# Designing a minibinder for a fungal Cu-Zn superoxide dismutase

A surface made largely of loops and polar side chains poses a chemical problem. Its exposed groups are already well served by water, so a binder has to replace the interactions it displaces while fitting an uneven backbone. The target here was such a surface on Cu-Zn superoxide dismutase from Dikarya, and the starting design was a helical minibinder of 66 residues.

Target sequence: MVKAVTVLRGDAKVSGTVIFEQASEGAPTTITYDITGNDANAKRGFHIHTFGDNTNGCTSAGPHFNPFGKTHGAPSDEARHVGDLGNIETDAQGNAKGTITDSLVQLIGPNSVIGRTVVVHAGTDDLGKGDNEESLKTGNAGPRPACGVIGISS

Starting binder sequence: SSMSFEEFEEFVERELEKARREGEYDVAEFFSDILWLLRRPARGNPEKLEKYQRMVEEYRRRFLGQ

Folding the sequences together gives this model.
């Protein structure tokens, strides 16, 4: 069992925590999020980005974590980035609280996401189904109001 | 100090359009992020305006060689 956590921070009012739990290498990872400060009743892109580098805001975290050289997609798509976790959905108070189980996100092994960055975007991820080239790279999810580096947890 | 809010916003918009035209989507994402911050948390906040100007200067130097 490996556990990792991040605290999402930024200049906007979006903030929260994301907890990762994986039983053993190759097992699905459970991702539990509790994020506040978003717009009400919205969908927001939720991705793991390549670098645990927040030295220039959330932009220094780089592109979606994509160790296998795929295009951007939905979590359920065969063609997706490892970091492609789709959208979180906010309630009437602007809170998003939930759990994702994902088989590509790993905490153990050569493509571990520990030391990389979670970003909650200001826009909606089109899941690779937009009508432009950017859809296959970023999902047109837009700006990065909050992010955090994923660290090992007790 | 070197640019007003409006001058800086216009500069960021031009850089965003340029990056999109050139297919530099990571660069476009950076300037889109700055533009969003200018229009929401930096509105009427000179301390945040200065912060974002420094972030643009750092990004240009570090990643664009400028």
């Amino acid at each position: 069992m490996v556990k990792a956590v991040t605290v999402l921070r930024g200049d906007a009012k979006v903030s929260g925590t994301v907890i990762f739990e994986q039983a053993s290498e190759g097992a699905p990872t459970t991702i539990t999020y509790d994020i506040t400060g978003n717009d009400a009743n919205a969908k927001r892109g939720f991705h793991i980005h390549t670098f645990g580098d927040n030295t220039n805001g959330c932009t220094s975290a780089g592109p979606h974590f994509n160790p296998f050289g795929k295009t951007h997609g939905a979590p359920s798509d065969e063609a997706r980035h490892v970091g492609d976790l789709g959208n979180i959905e906010t309630d009437a108070q602007g809170n998003a609280k939930g759990t994702i189980t994902d088989s590509l996100v790993q905490l153990i092994g050569p493509n571990s996401v520990i030391g990389r960055t979670v970003v909650v975007h200001a826009g909606t991820d089109d899941l690779g189904k937009g009508d432009n080239e950017e859809s296959l790279k970023t999902g047109n999810a837009g700006p990065r109001p909050a992010c955090g580096v994923i660290g090992i947890s007790s | 100090s070197s640019m007003s809010f409006e001058e800086f916003e216009e500069f960021v918009e031009r850089e965003l359009e340029k990056a999109r035209r050139e297919g530099e989507y990571d660069v476009a994402e950076f300037f889109s992020d700055i533009l969003w911050l200018l229009r929401r948390p930096a509105r009427g906040n000179p301390e945040k305006l200065e912060k974002y100007q420094r972030m643009v200067e750092e990004y240009r130097r570090r990643f664009l060689g400028q």

All structures and outcomes below reflect how a prediction model saw the interface, and none was measured in a laboratory. Each variant was built on the running best and compared with it. Mutations always refer to the binder. The starting design, which was the first running best, could not be placed on the target with confidence.

## 1. Y25F

Y25F was predicted to be tolerated, ranking about level with the starting design. It removed the hydroxyl from binder Tyr25 in helix 2 and kept the aromatic ring. Neither design had a dependable pose, so the comparison said little about the hydroxyl's value, and tyrosine stayed.

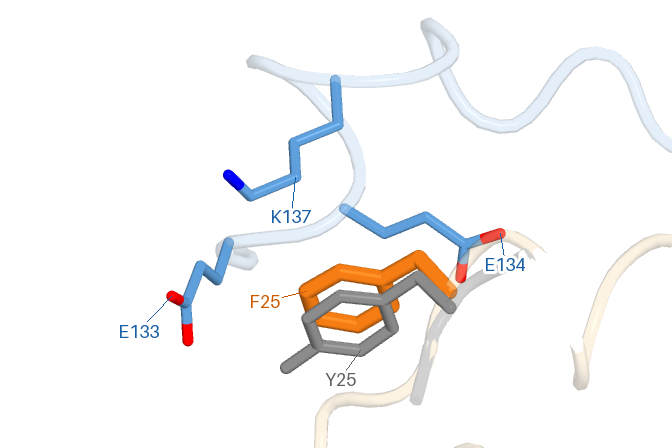
Y25F beside target Glu133, Glu134 and Lys137, with the old side chain gray, the new one orange and target residues blue. Each close-up shows one of several predicted models, with close polar atoms joined by dashes; some don't hold up in repeat predictions, and the text doesn't count them.

## 2. R40F+Y52E

R40F+Y52E scored below the starting design. The binder exchanged a positive charge in helix 2 for an aromatic ring, and a ring in helix 3 for a negative charge. Its placement remained uncertain, leaving no contacts to explain the drop, and both mutations were discarded.

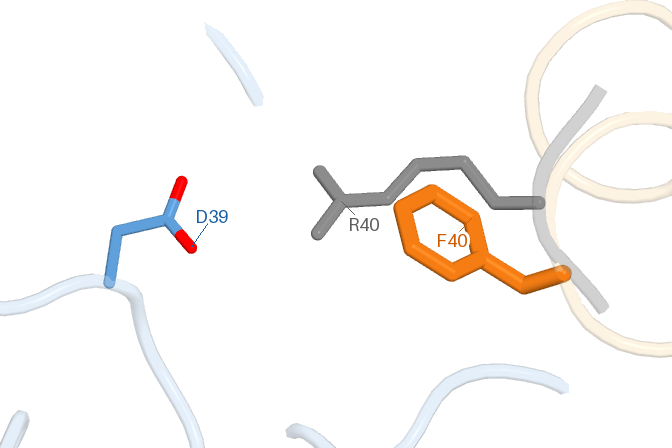
R40F with target Asp39.

## 3. E58R

E58R left the ranking essentially unchanged. Reversing this charge in helix 3 brought the binder no closer to a defined position on the target, so the running best kept Glu58.

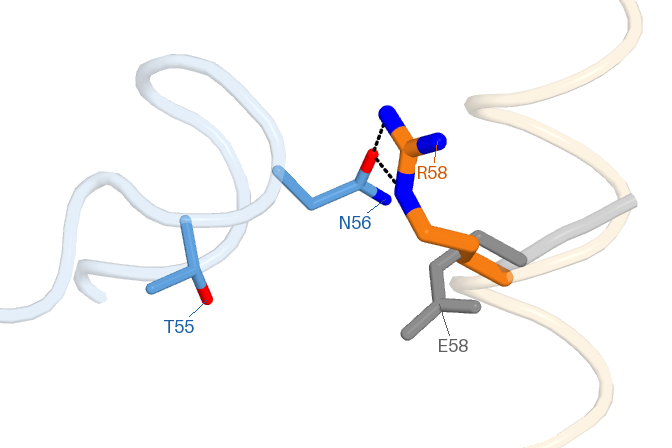
E58R with target Thr55 and Asn56.

## 4. Y25R+M55K

Y25R+M55K was a poorer predicted binder than the starting design. Long cationic side chains replaced a ring in helix 2 and a hydrophobic chain in helix 3. With no reliable arrangement before or after, the cost could not be traced to either mutation, and neither was retained.

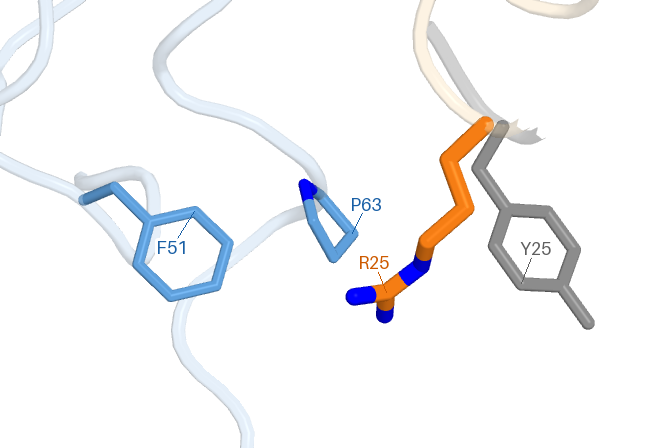
Y25R with target Phe51 and Pro63, the old binder laid onto the new pose.

## 5. S2L+K18R+R40E

The combination S2L+K18R+R40E was predicted to be tolerated, with no appreciable gain. It added a hydrophobic group to the binder's N-terminal loop, swapped one base for another in helix 1 and reversed a charge in helix 2. The pose stayed unresolved, and the starting design remained the running best.

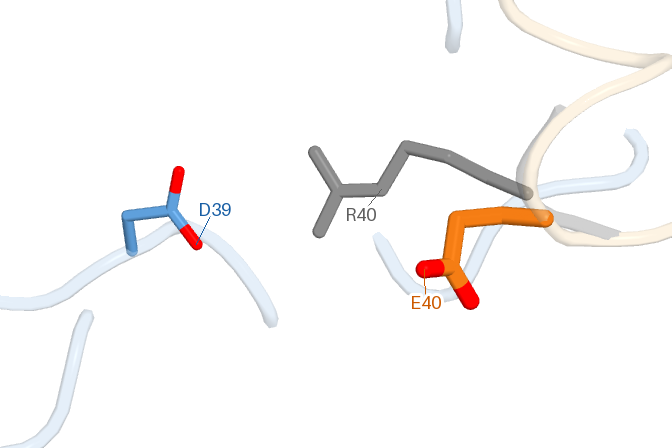
R40E with target Asp39.

## 6. K51E+M55I

K51E+M55I ranked lower than the starting design. Both mutations lay in helix 3, where one made a basic position acidic and the other replaced flexible methionine with branched isoleucine. The model again offered no trustworthy contacts from which to read a cause, and the pair was dropped.

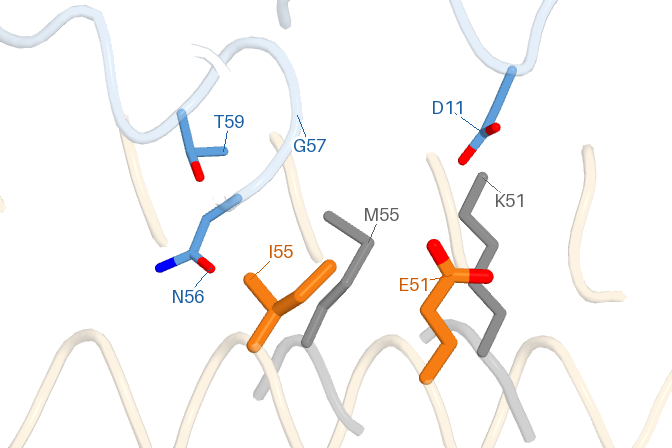
M55I and K51E with target Asp11, Asn56, Gly57 and Thr59.

## 7. L37Y+K51F

L37Y+K51F was predicted to be damaging. Aromatic rings replaced binder Leu37 in helix 2 and Lys51 in helix 3. Such rings can bury considerable surface when they meet a matching patch, but no settled interface emerged here, and the running best stood.

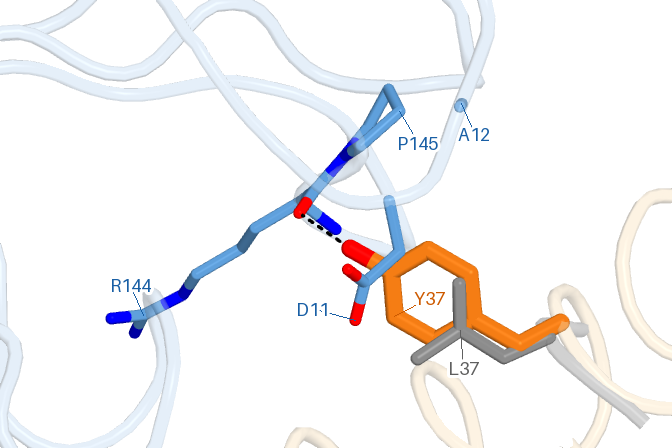
L37Y with target Asp11, Ala12, Arg144 and Pro145.

## 8. D33Y

D33Y on its own scored below the starting design. A short acid in helix 2 became a bulky, neutral aromatic residue. Either the lost charge or the added size might have mattered, but the uncertain poses could not distinguish them. The binder kept Asp33.

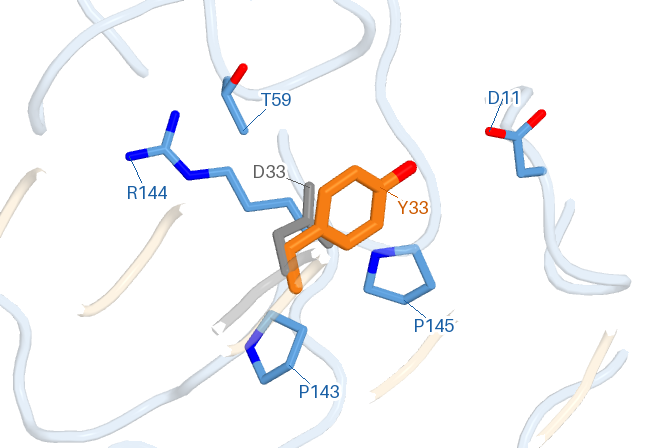
D33Y with target Asp11, Thr59, Pro143, Arg144 and Pro145.

## 9. S32I

S32I was predicted to be advantageous and became the running best. Where the serine-bearing binder had lacked a defined pose, this one settled with Ile32 of helix 2 against target Gly142 and Pro143. Glycine leaves the loop backbone accessible, and proline presents a nonpolar ring. Isoleucine probably covered this patch better than a small, polar serine could, and as the only mutation it could be credited with the gain.

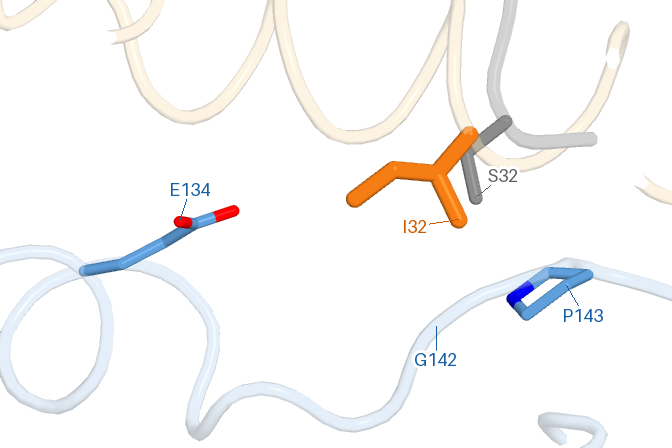
S32I with target Glu134, Gly142 and Pro143.

## 10. F30L+K48R+F63N

F30L+K48R+F63N ranked lower than the S32I design and was set aside. In helix 2, binder Leu30 still rested on target Thr59, as phenylalanine had. In helix 3, Arg48 did not maintain the salt bridge from Lys48 to target Asp11, and Asn63 lost the faint contact of Phe63 with target Ser60.

Binder Lys51 and Tyr52 also gave up their polar links to Asp11, and Trp36 left target Ala122. New contacts from binder Asp33 and Met55 to Thr59, and from Arg40 to target Ala12, evidently did not compensate. No single mutation could be blamed.

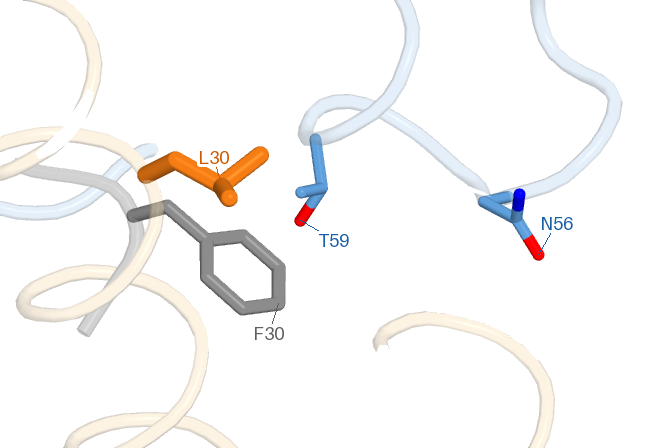
F30L with target Asn56 and Thr59.

## 11. F63M

F63M gave a poorer predicted binder, so phenylalanine stayed. Near the end of helix 3, binder Phe63 had only brushed target Ser60, and methionine made no lasting contact. The larger losses lay elsewhere: binder Asp33 left target Pro143, Lys51 lost its salt bridge to target Asp11, and Met55 lost a backbone hydrogen bond with target Asn56. The ring may have helped hold the binder's helices in position, which would also fit the preceding variant carrying asparagine there.

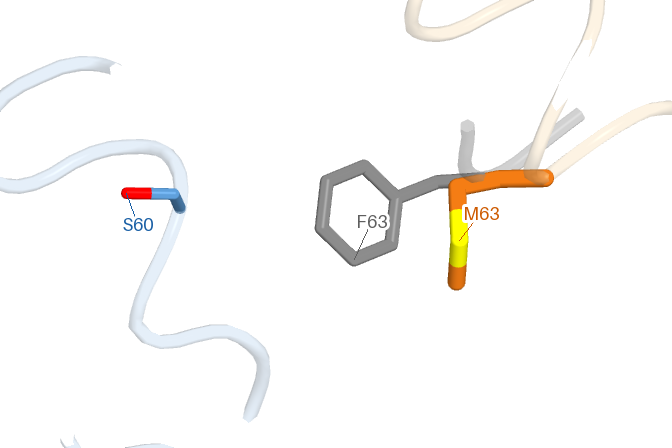
F63M with target Ser60.

## 12. K48M+Y59I

K48M+Y59I scored above the running best and replaced it. Neither new side chain in helix 3 held a persistent contact with the target, whereas Lys48 had paired with target Asp11 and Tyr59 had grazed target Asn56. Binder Phe30 now also reached target Gly62 and Arg144, and Asp33 formed a hydrogen bond to target Thr59.

As in variant 10, binder Lys51 and Tyr52 lost their links to Asp11, and Trp36 parted from target Ala122. Those losses therefore did not decide the ranking by themselves. Better seating of helix 2 was a possible reason for the gain, though the contacts explained it only in part.

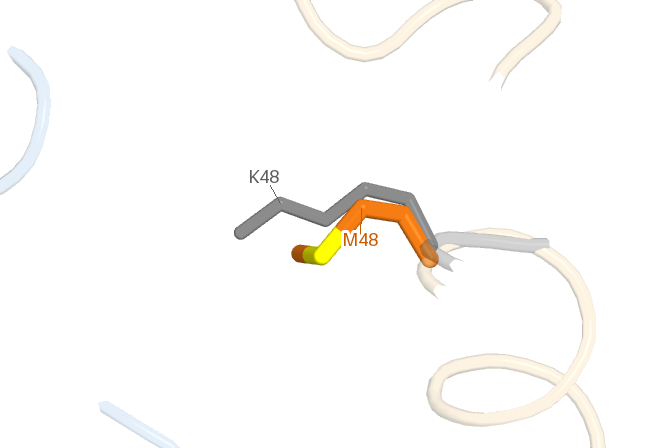
K48M, with the old binder laid onto the new pose and no target residue near enough to be drawn.

## 13. K51L+R62E

K51L+R62E was predicted to be severely damaging, and the binder no longer had a credible pose. In the running best, both helix 3 residues had made only glancing contacts, Lys51 with target Asn56 and Arg62 with target Phe51. These seemed too slight to explain the drop. Removing two positive charges and adding a negative one may have been unfavorable near the target's acidic loop residues. Neither mutation was kept.

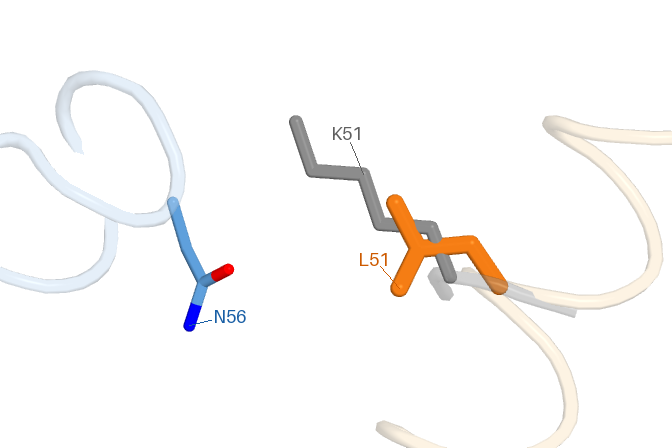
K51L with target Asn56.

## 14. F30D+P41F+K51R

F30D+P41F+K51R ranked far higher and became the running best. Binder Asp30 preserved the contact with target Thr59, gave up Gly62, and formed a salt bridge with Arg144, against which phenylalanine had merely rested. At the end of helix 2, Phe41 lay against target Asp11 and Ala12, where proline had made no consistent contact. In helix 3, Arg51 formed a salt bridge to Asp11 in place of lysine's light touch on Asn56.

Binder Tyr52 regained its hydrogen bond to Asp11, and Trp36 returned to target Ala122. Meanwhile, Leu37 and Arg40 let go of Asp11, and Asp33 lost its hydrogen bond to Thr59. Two complementary charge pairs and added aromatic packing plausibly drove the gain, but the credit belonged to the three mutations together.

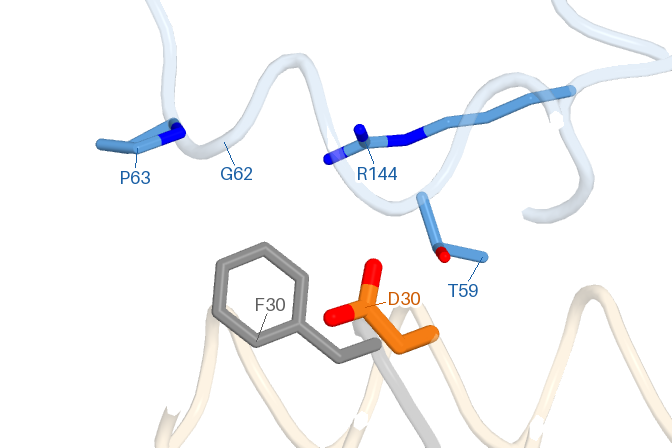
F30D with target Thr59, Gly62, Pro63 and Arg144.

## 15. R51S

With R51S, the design scored far below the running best. Serine was neutral and short, and the salt bridge to target Asp11 disappeared. The pose shifted, and the binder also lost the contacts of Trp36 with target Ala122, Phe41 with Ala12, and Tyr52's hydrogen bond to Asp11. This single mutation suggested that Arg51 anchored that side of the interface, and arginine was retained. Earlier variants with glutamate, phenylalanine or leucine there had also ranked lower, although each carried a second mutation.

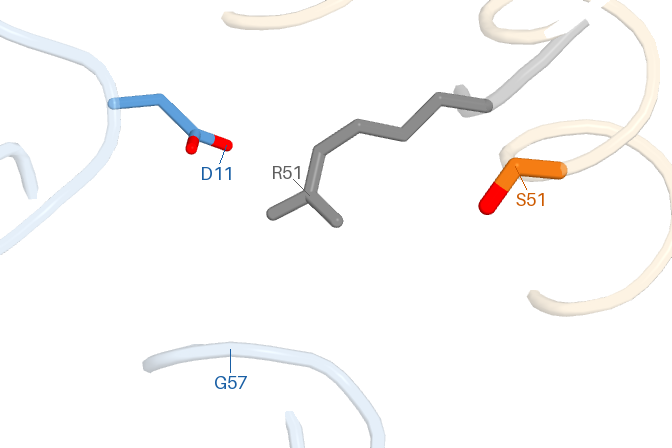
R51S with target Asp11 and Gly57.

## 16. R20E+E29D

R20E+E29D was a much poorer predicted binder and was not carried forward. Binder Arg20 in helix 1 had formed a salt bridge with target Glu134, which Glu20 could not supply. Binder Glu29 in helix 2 had lain against target Thr138 and paired with Arg144. Aspartate, one methylene shorter, lost both contacts and sat close to the like charge of Glu134.

Binder Tyr25 also came away from target Glu133 and Glu134. Added contacts from Asp33 to target Thr59 and from Met48 to target Asp11 did not rescue the design. Lost ion pairs and acid-to-acid repulsion were the likely causes.

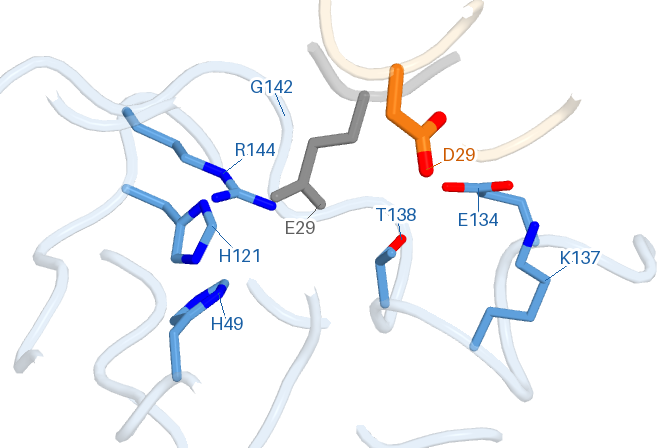
E29D with target Glu134, Lys137, Thr138, Gly142 and Arg144.

## 17. Y25D+D26V

Y25D+D26V ranked far lower, and the binder's placement became uncertain again. In helix 2, Tyr25 had hydrogen-bonded to target Glu133 while lying across Glu133, Glu134 and Lys137, and Asp26 had rested against target Pro63. Aspartate at position 25 probably sacrificed that broad contact and brought a negative charge toward two glutamates. Valine's share of the loss could not be separated, and both mutations were rejected.

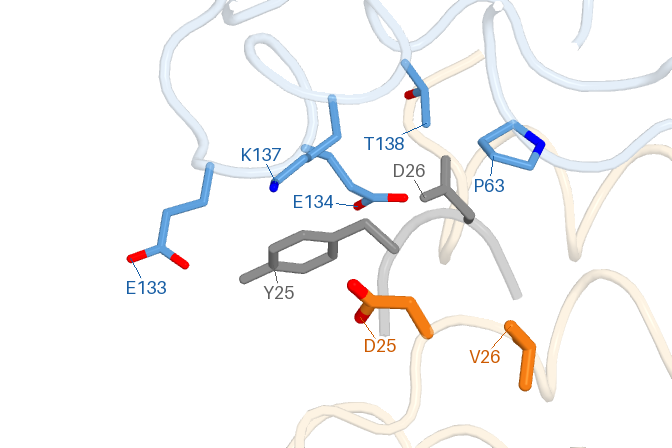
Y25D and D26V with target Pro63, Glu133, Glu134, Lys137 and Thr138, the variant laid onto the earlier design's pose.

## What the predictions favored

The best design overall was variant 14, which carried F30D+S32I+P41F+K48M+K51R+Y59I. It ranked far above the starting design and had a confidently predicted interface.

Best binder sequence: SSMSFEEFEEFVERELEKARREGEYDVAEDFIDILWLLRRFARGNPEMLERYQRMVEEIRRRFLGQ

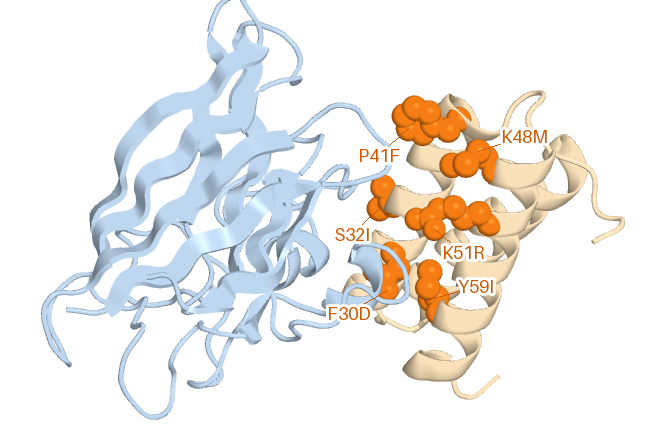
The whole final complex, with the target pale blue, the binder pale orange and side chains that differ from the start as orange spheres.

Helix 2 carried most of the modelled interface. The predictions favored a hydrophobic side chain at binder position 32 over target Gly142 and Pro143, next to Trp36, which covered target Ala12, Ala122, Pro143 and Pro145. Acidic residues surrounded target Arg144, with Glu29 and Asp30 pairing with its charge and Asp33 hydrogen-bonding to its backbone.

The target's acids were met by binder arginines and tyrosines. Target Asp11 engaged Arg51 and Tyr52, with Phe41 alongside, while target Glu133 and Glu134 engaged Tyr25 and, for Glu134, Arg20. Farther along helix 3, binder Met55 and Glu58 met target Asn56, Ile59 now touched target Thr59, and Arg62 paired with target Asp53. Single mutations gave the clearest support to Ile32 and Arg51, and also favored keeping Phe63 despite its minimal contact.

The predictions argued against removing the long positive side chain at binder position 51. On the weaker evidence of paired mutations, they also disfavored shortening Glu29 or placing acids at positions 20, 25 or 62, where the binder faced negative charges on the target.